# An antibody Fv against the tRNA-binding domain of phenylalanine–tRNA ligase

We start with an antibody Fv that sits across a stretch of strand and the neighboring loops of its target, the tRNA-binding domain of the phenylalanine–tRNA ligase beta subunit from Nitratidesulfovibrio vulgaris. Every structure here is a computer prediction, and every outcome is calculated from the modelled interface rather than measured.

The target: FDAIEPIVVGHVVSRERHPEADKLSVCKVDVGQGEPLDIVCGAPNVAAGQRVPVALVGTTMPGGMVIKKAKLRGQPSHGMICSERELGLGEDHDGIMVLPESFRIGARLV

The starting design: VH: QITLKESGPTLVKPTQTLTLTCTVSGFLVANYWINWIRQPPGKALEWLGVILYFDLKLYNAAFMSRLTITKDNSKNQVVLTMNNMDPVDTATYYCARGGWEENPEQFGYWGQGTLVTVSS VL: DIQMTQSPSSLSASVGDRVTITCKASQDVSDDLAWYQQKPGKAPKLLIYDASNRFTGVPDRFSGSGYGTDFTFTISSLQPEDIATYFCQQSKGDPITFGQGTKLEIK

The two are predicted to dock like this:
Amino acid sequence: FDAIEPIVVGHVVSRERHPEADKLSVCKVDVGQGEPLDIVCGAPNVAAGQRVPVALVGTTMPGGMVIKKAKLRGQPSHGMICSERELGLGEDHDGIMVLPESFRIGARLV
Amino acid sequence: QITLKESGPTLVKPTQTLTLTCTVSGFLVANYWINWIRQPPGKALEWLGVILYFDLKLYNAAFMSRLTITKDNSKNQVVLTMNNMDPVDTATYYCARGGWEENPEQFGYWGQGTLVTVSS
Amino acid sequence: DIQMTQSPSSLSASVGDRVTITCKASQDVSDDLAWYQQKPGKAPKLLIYDASNRFTGVPDRFSGSGYGTDFTFTISSLQPEDIATYFCQQSKGDPITFGQGTKLEIK
């Protein structure tokens, strides 16, 4: 199975309310690869300072979904911040998964 | 060959719940954002909502109290449920998607549409 | 909601004419604007995405321009098969909204 595409530890550098869509957040997320990624997130619990699982563009998720570069309400999104359910780790889908700060930015998650 | 097709009842009575199914082929619903849009006869299109990759849903605030969009990846289907139908909800209902090369919220691929009439 | 206002609401022109339709957004939508053609009884067809890019298979007589609030859609030389209603659509604001349409007829 081991050809798992990288889901990596990210650090939410900034989170702003999407200027045109109240349920969306515009985030900058450091994944240890230079410039932080722009990611639009719909989870109610996303906040600056969090460690989060990030599926990079090109990642195939459990269930076969491939993460694509996109615009969402005019804002670029270059990855996805994942929930427990999206990772196959639990049933929680109402928010993103928050990781302990001990997780190193850019480390691959299994 | 990318296709989308809406199916469901064409006549509902006021107060009833409408359920429409969008069945797609040529792509996996898991990989695309599926929108529902309607067009009352002779009027402008109205965007109803979208279901994204991970069951993240955005609904038009005007309809969100009555509207549910769900996705079944195993059946390659997206389902619209709209409660408490009223004659003003008479419209042609479409499911649609964009493309990643273009803009996923500007819709290059539409179903043929299904007319839903709401009357006593 | 962002209002999309088209001008004119209807238009009559001859084959070969240059046709121009405008769309004004009630607030800035950057280039997040699309143009559609719709014939009676049919689903809309995407012609222009992100204000100025032709969708796959769209003839080069169709073009779009604009940024922010003021947008223009042009048919450089009208053909008989271009009889339709044309709509703009913005995707920057929530909800997504559409113009009321411009009905194009041949004289």
């Amino acid at each position: 199975f081991d050809a798992i595409e990288p889901i990596v530890v990210g650090h939410v550098v900034s989170r702003e309310r999407h200027p045109e869509a109240d349920k969306l957040s515009v985030c900058k997320v450091d994944v240890g690869q230079g410039e932080p990624l722009d990611i639009v997130c719909g989870a109610p619990n996303v906040a600056a300072g969090q460690r989060v699982p990030v599926a990079l563009v090109g990642t195939t998720m459990p269930g076969g979904m491939v993460i694509k570069k996109a615009k969402l309400r005019g804002q670029p999104s270059h990855g996805m911040i994942c929930s427990e359910r999206e990772l196959g780790l639990g049933e929680d889908h109402d928010g993103i998964m928050v990781l302990p700060e001990s997780f190193r930015i850019g480390a691959r998650l299994v | 060959q990318i296709t989308l097709k809406e199916s469901g009842p064409t006549l509902v009575k006021p107060t009833q719940t409408l359920t429409l199914t969008c069945t797609v082929s040529g792509f996996l619903v898991a990989n695309y954002w599926i929108n529902w849009i309607r067009q009352p006869p002779g009027k402008a299109l109205e965007w109803l909502g979208v279901i994204l990759y991970f069951d993240l849903k955005l609904y038009n605030a005007a309809f969100m109290s009555r509207l549910t969009i769900t996705k079944d990846n195993s059946k390659n289907q997206v389902v619209l449920t709209m409660n408490n139908m009223d004659p003003v909800d008479t419209a042609t209902y479409y499911c649609a998607r964009g493309g990643w090369e273009e803009n996923p919220e500007q819709f290059g691929y539409w179903g043929q549409g299904t007319l839903v009439t709401v009357s006593s | 909601d962002i209002q999309m206002t088209q001008s004119p609401s209807s238009l009559s022109a001859s084959v070969g004419d240059r046709v121009t339709i405008t769309c004004k957004a009630s607030q800035d939508v950057s280039d997040d604007l699309a143009w559609y053609q719709q014939k009676p009884g049919k689903a809309p067809k995407l012609l222009i995405y992100d204000a100025s890019n032709r969708f796959t298979g769209v003839p080069d007589r169709f073009s779009g321009s604009g940024y922010g609030t003021d947008f223009t859609f042009t048919i450089s030389s009208l053909q008989p098969e271009d009889i339709a209603t044309y709509f703009c659509q913005q995707s920057k604001g929530d909800p997504i909204t559409f113009g009321q349409g411009t009905k194009l007829e041949i004289k």

Binder residues are marked HC for the heavy chain or LC for the light chain, and unmarked residues belong to the target. Numbering runs sequentially along each chain.

At the center, HC Trp33 rests on the target's Ala70 and Leu72. Beside them, Lys71 pairs with LC Asp31, LC Asp32 and LC Asp50, while Arg73 pairs with HC Glu105 and LC Asp94. The second heavy-chain loop spreads over Met65, Gly42, Leu24 and Arg85. Each new design is built on the best so far, which we call the template, and compared with it.

## The heavy chain along Met65 to Arg73

Our first design changes HC Asn31 to Ser, where the asparagine hydrogen-bonds to the backbone of Val66. Predicted affinity is essentially unchanged, and we keep the template. Serine only grazes Met65, so that hydrogen bond appears dispensable.

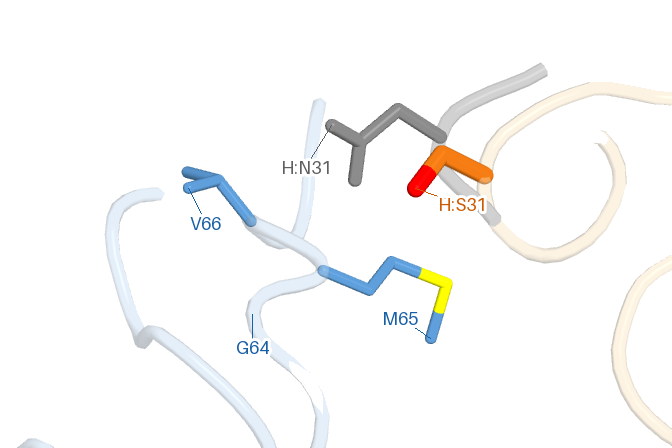
HC Asn31 to Ser beside Gly64, Met65 and Val66, with the old side chain gray, the new one orange and target residues blue. Only one of the repeated predictions is pictured each time, with dashes for its possible hydrogen bonds; a bond that most other predictions lack is treated as absent in the text.

Next we take HC Glu105 to Ala. The glutamate lies against Leu72 and Arg73, with a salt bridge to the arginine and a hydrogen bond to its backbone. Predicted affinity falls sharply, and the Fv can no longer be placed reliably. Alanine has no carboxylate, which suggests that an acid here anchors the complex.

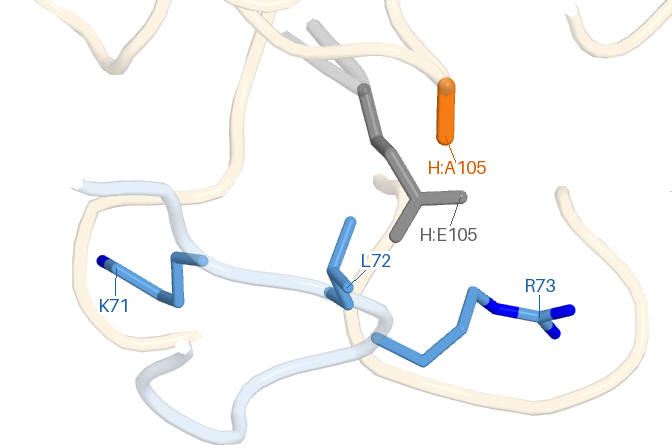
HC Glu105 to Ala, with Lys71, Leu72 and Arg73.

Now consider HC Val50 to Ile together with HC Asn103 to Ser. The old residues just brush Arg73 and Lys71, respectively. This design comes out far behind in the prediction, with no dependable binding position. Such faint contacts don't explain the loss, and we cannot separate the mutations.

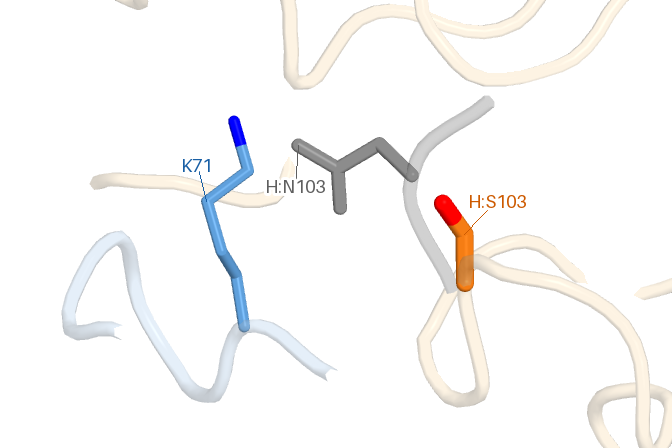
HC Asn103 to Ser near Lys71.

The next design changes HC Tyr53 to Met and HC Asp55 to Thr. The tyrosine rests on Met65, while the aspartate pairs with Arg85 and touches His93. Predicted affinity is lower. The methionine reaches Met65, Met80 and Glu86, and the threonine hydrogen-bonds to Glu86, but the salt bridge is gone. HC Trp33 also leaves Ala70 and HC Trp100 leaves Lys68, so the new contacts may not repay the lost ones.

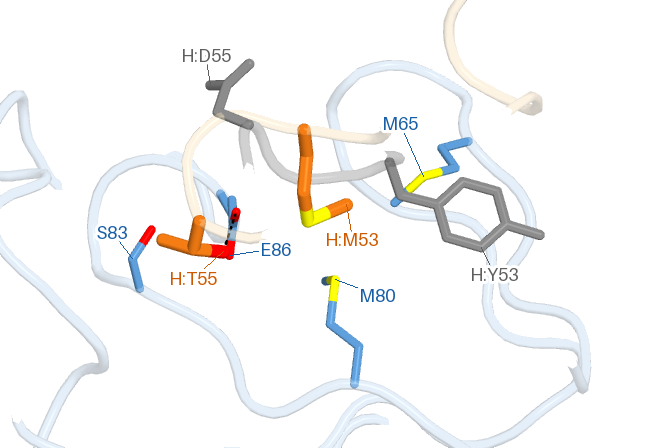
HC Asp55 to Thr and HC Tyr53 to Met among Met65, Met80, Ser83 and Glu86, with the old binder overlaid on the new pose.

What about HC Ala30 to Met? The alanine hardly reaches Met65. The mutation is computed to be favorable, and this design becomes the template. Methionine lies across Gly63, Gly64 and Met65, where its long, flexible side chain probably covers backbone that the glycines leave exposed.

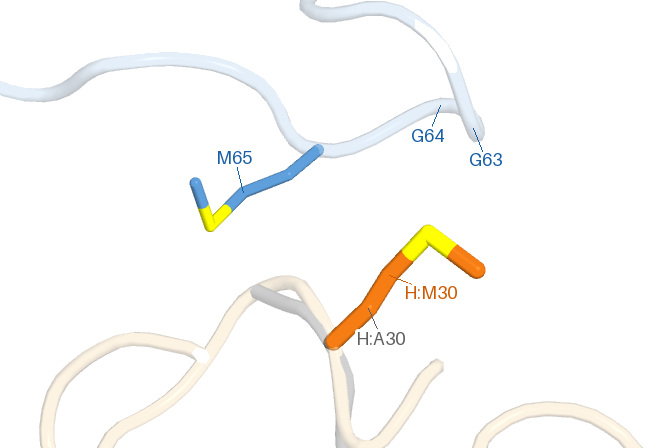
HC Ala30 to Met beside Gly63, Gly64 and Met65.

## The heavy-chain loops facing Lys71 and Arg85

Here we change HC Glu102 to Asp and HC Pro104 to Thr. The glutamate has no lasting target contact, and the proline only skims Lys71. Predicted affinity rises, so both mutations enter the template. The threonine hydrogen-bonds to the Lys71 backbone, the aspartate brushes that lysine, and HC Trp33 now packs against it. Threonine can donate a hydrogen bond where proline cannot, a plausible contribution, though the credit belongs to the pair.

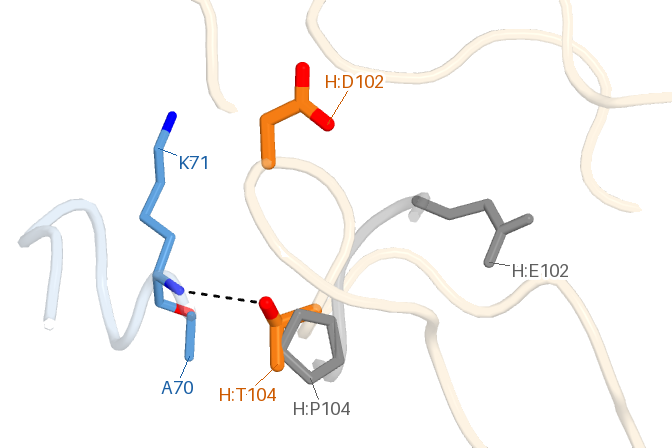
HC Pro104 to Thr and HC Glu102 to Asp near Ala70 and Lys71.

We then combine HC Asp55 to Ile, HC Leu58 to Met and HC Glu105 to Lys. In the template, these residues pair with Arg85, rest on Leu24 and hold Arg73, respectively. The combination is computed to be strongly unfavorable, and no trustworthy complex emerges. Removing the acids and pointing a positive charge toward Arg73 is a likely cause.

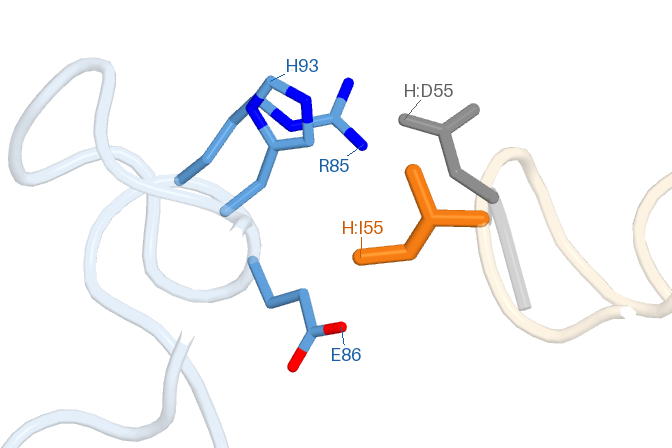
HC Asp55 to Ile near Arg85, Glu86 and His93, with the variant overlaid on the template's pose.

Suppose we change HC Trp100 to Ile and HC Thr104 to Pro. The tryptophan leans on Lys68, and the threonine bonds to the Lys71 backbone. The design comes out behind in the prediction. Isoleucine finds no stable partner, proline rests on Ala70, and HC Trp33 loses Lys71. Hydrogen bonds appear elsewhere, including one from HC Tyr32 to Lys68, but apparently do not compensate.

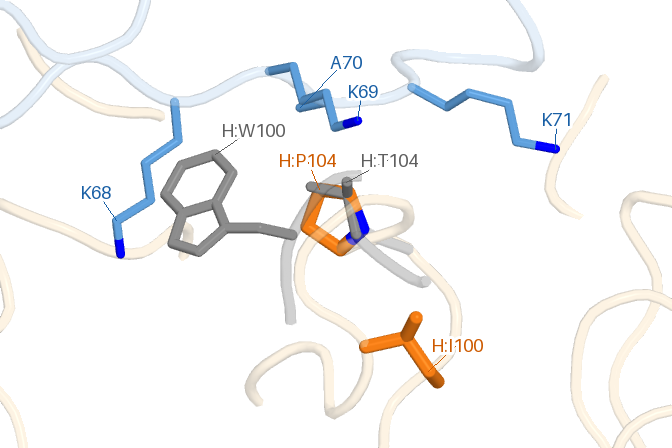
HC Thr104 to Pro and HC Trp100 to Ile along Lys68, Lys69, Ala70 and Lys71.

Next come HC Tyr53 to Trp and HC Phe54 to Arg. Both old rings touch Met65 and Met80, and the phenylalanine also meets Glu86. The prediction puts this design about level with the template, which stays. Tryptophan keeps the methionine contacts and adds Leu72, while arginine gives them up and forms a salt bridge with Glu86. The gains and losses may simply cancel.

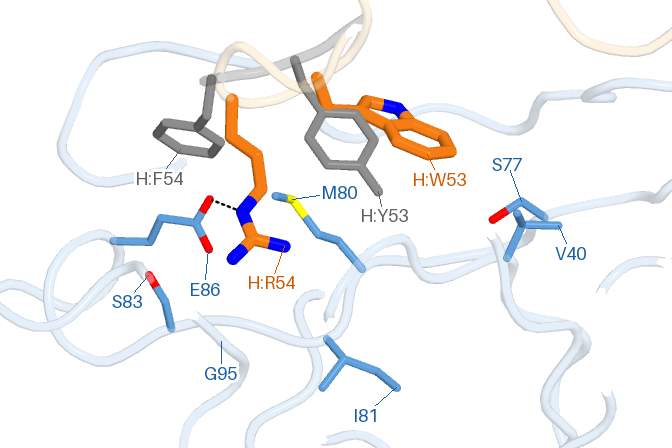
HC Phe54 to Arg and HC Tyr53 to Trp, with target residues including Met80, Ile81, Ser83 and Glu86.

## Both chains around Lys71, Arg73 and Met65

Our next design pairs HC Glu101 to Leu with LC Asp32 to Asn. The glutamate touches Lys69 and shares a backbone hydrogen bond with Lys71, and the aspartate forms a salt bridge with Lys71. Predicted affinity falls. Leucine keeps Lys69 but loses the backbone bond, and asparagine offers Lys71 only a neutral hydrogen bond. A looser hold on that lysine is the likely cost.

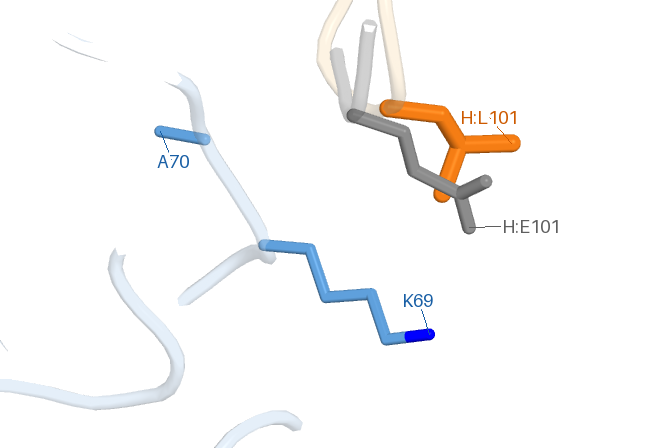
HC Glu101 to Leu beside Lys69 and Ala70.

Now we change that same partner of Lys71 alone, LC Asp32 to Arg. This is computed to be unfavorable. The arginine lies against Lys71 and Gly74, bringing like charges together. Although HC Asp102 picks up a salt bridge to the lysine, the light-chain position seems to need its own negative charge.

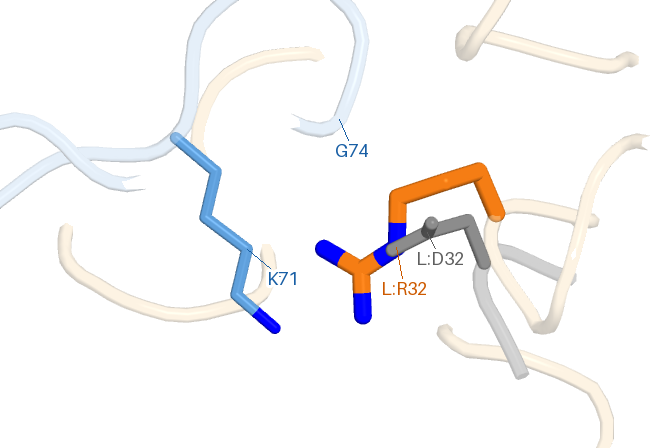
LC Asp32 to Arg beside Lys71 and Gly74.

Take HC Leu56 to Asp, HC Glu105 to Tyr and LC Gly93 to Asn. The leucine covers Gly42, the glutamate holds Leu72 and Arg73, and the glycine grazes Glu20 and Arg73. Predicted affinity is far lower, and the placement is too uncertain to read contacts from. Losing the acid at HC 105 could be enough, as the alanine design suggests, but the other mutations may contribute.

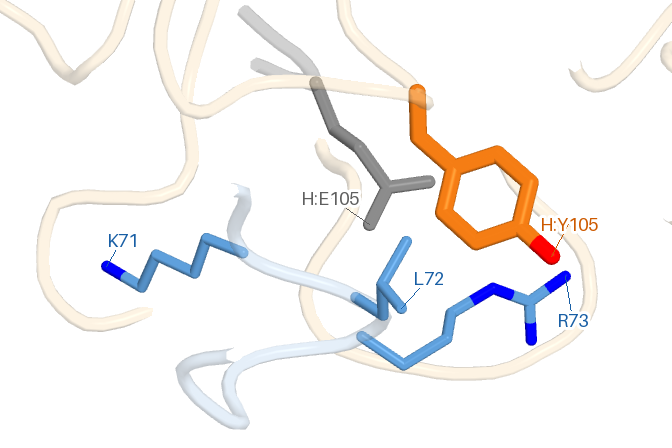
HC Glu105 to Tyr, with Lys71, Leu72 and Arg73.

Another design carries HC Met30 to Gly, HC Tyr53 to Arg and LC Lys92 to Ala. The methionine covers Gly64 and Met65, the tyrosine covers Met65 and Met80, and the lysine lightly touches Glu20, Arg73 and Gly74. It comes out far behind in the prediction. The Fv shifts, with the new arginine pairing with Glu86 and bonding to the Ile81 backbone. The glycine has no steady partner, HC Asn31 loses Val66, and HC Trp33 loses Ala70 and Lys71. Together, the mutations seem to draw the heavy chain off the strand.

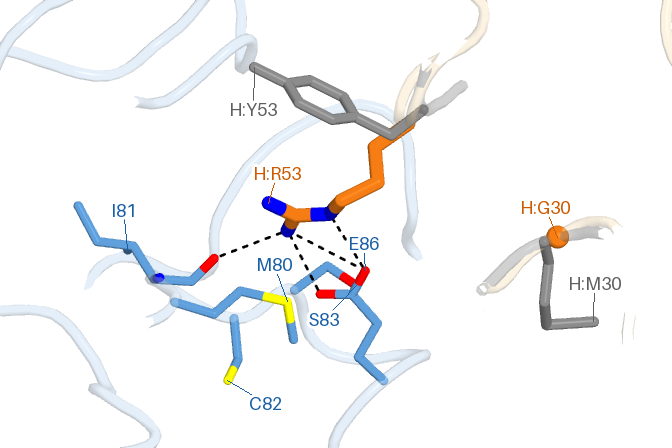
HC Tyr53 to Arg and HC Met30 to Gly, with Met80, Ile81, Cys82, Ser83 and Glu86 and the old binder overlaid on the new pose.

We move on to HC Thr104 to Leu, LC Asp31 to Gln and LC Asp32 to Tyr. The old residues all meet Lys71, through a bond to its backbone, a glancing contact and a salt bridge, respectively. Predicted affinity falls steeply. Tyrosine rests on Lys71 and bonds to the Gly74 backbone, but leucine scarcely reaches Ala70 and glutamine holds nothing. Aromatic packing probably cannot replace the polar contacts around this lysine.

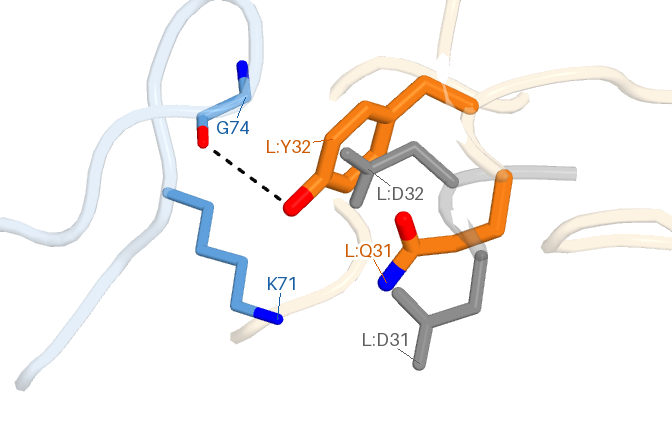
LC Asp32 to Tyr and LC Asp31 to Gln near Lys71 and Gly74.

## Arg73 and the neighboring Leu24 loop

Consider HC Val50 to Gln, HC Glu105 to Asp and HC Gln106 to Ile. The valine skims Arg73, the glutamate engages its charge and backbone, and the glutamine has no regular target contact. Predicted affinity is higher, and all three join the template. The shorter aspartate keeps the salt bridge and backbone bond, while HC Gln50 adds a hydrogen bond to Arg73. HC Ile106 stays off the target, and LC Gln27 and LC Asp94 gain hydrogen bonds to Glu20. A fuller polar network may explain the gain, though no mutation is tested alone.

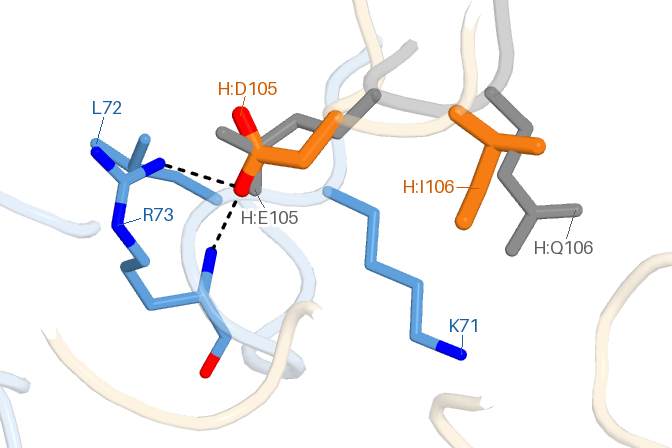
HC Glu105 to Asp and HC Gln106 to Ile, with Lys71, Leu72 and Arg73.

What happens with HC Leu58 to Asp? The leucine nestles against Lys23 and Leu24. The mutation is computed to be very unfavorable. Aspartate forms a salt bridge with Arg73, but the leucine's packing disappears, HC Trp33 loses Ala70 and Lys71, and HC Leu52 loses Leu72. The leucine's fit apparently supports the surrounding interface in a way that an extra charge pair cannot.

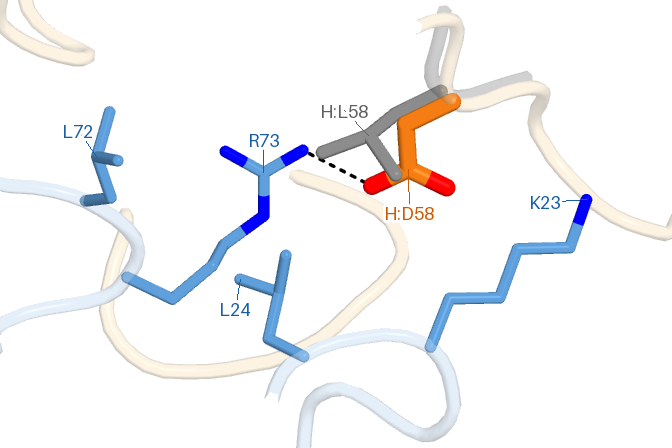
HC Leu58 to Asp among Lys23, Leu24, Leu72 and Arg73.

Now take HC Asn31 to Glu with HC Leu58 to Trp. The asparagine bonds to the Val66 backbone, and the leucine again sits on Lys23 and Leu24. Predicted affinity is much lower. Glutamate only brushes Lys68, the new tryptophan keeps Leu24 without Lys23, and HC Trp33 comes off Ala70 and Lys71. The larger ring may disturb the fit, but we cannot rule out the glutamate.

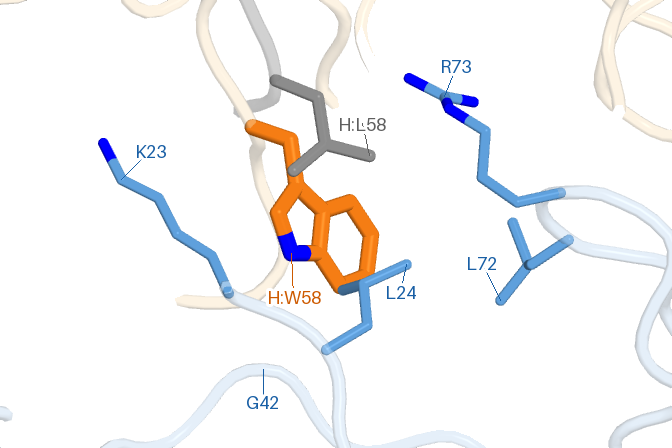
HC Leu58 to Trp among Lys23, Leu24, Gly42, Leu72 and Arg73.

## The whole interface

The best design carries HC Ala30 to Met, HC Val50 to Gln, HC Glu102 to Asp, HC Pro104 to Thr, HC Glu105 to Asp and HC Gln106 to Ile, with the light chain unchanged. It comes out far ahead of the start in the prediction, and its interface is modelled with confidence.

Its sequence: VH: QITLKESGPTLVKPTQTLTLTCTVSGFLVMNYWINWIRQPPGKALEWLGQILYFDLKLYNAAFMSRLTITKDNSKNQVVLTMNNMDPVDTATYYCARGGWEDNTDIFGYWGQGTLVTVSS VL: DIQMTQSPSSLSASVGDRVTITCKASQDVSDDLAWYQQKPGKAPKLLIYDASNRFTGVPDRFSGSGYGTDFTFTISSLQPEDIATYFCQQSKGDPITFGQGTKLEIK

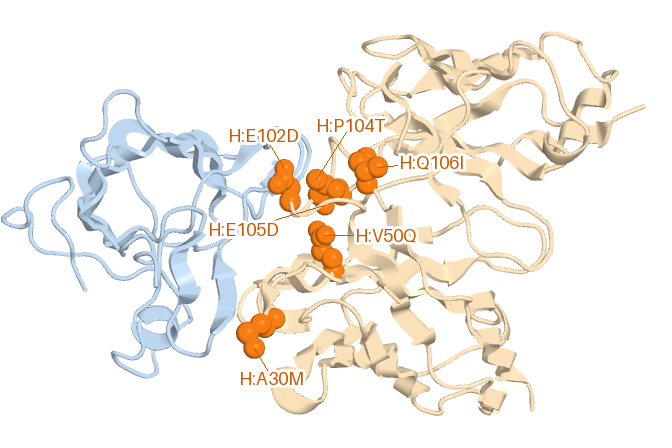
The whole final complex, with the target pale blue, the binder pale orange and side chains that differ from the start as orange spheres.

So what does this target want? Above all, the predictions favor acidic partners for Arg73 and Lys71: Asp or Glu at HC 105, and Asp at LC 32. LC Asp94 and LC Asp50 also pair with these residues, though neither is tested. Hydrogen-bonding side chains nearby, Gln at HC 50 and Thr at HC 104, are favored within the combinations that introduce them.

Around this charged center, the predictions favor nonpolar packing, with Met at HC 30 over Gly64 and Met65, Leu at HC 58 against Lys23 and Leu24, and HC Trp33 seated along Ala70 to Leu72. They tolerate Ser at HC 31, and Trp at HC 53 together with Arg at HC 54. They argue against removing the acid at HC 105, facing Lys71 with a positive charge, or gaining a salt bridge at the expense of packing along the strand.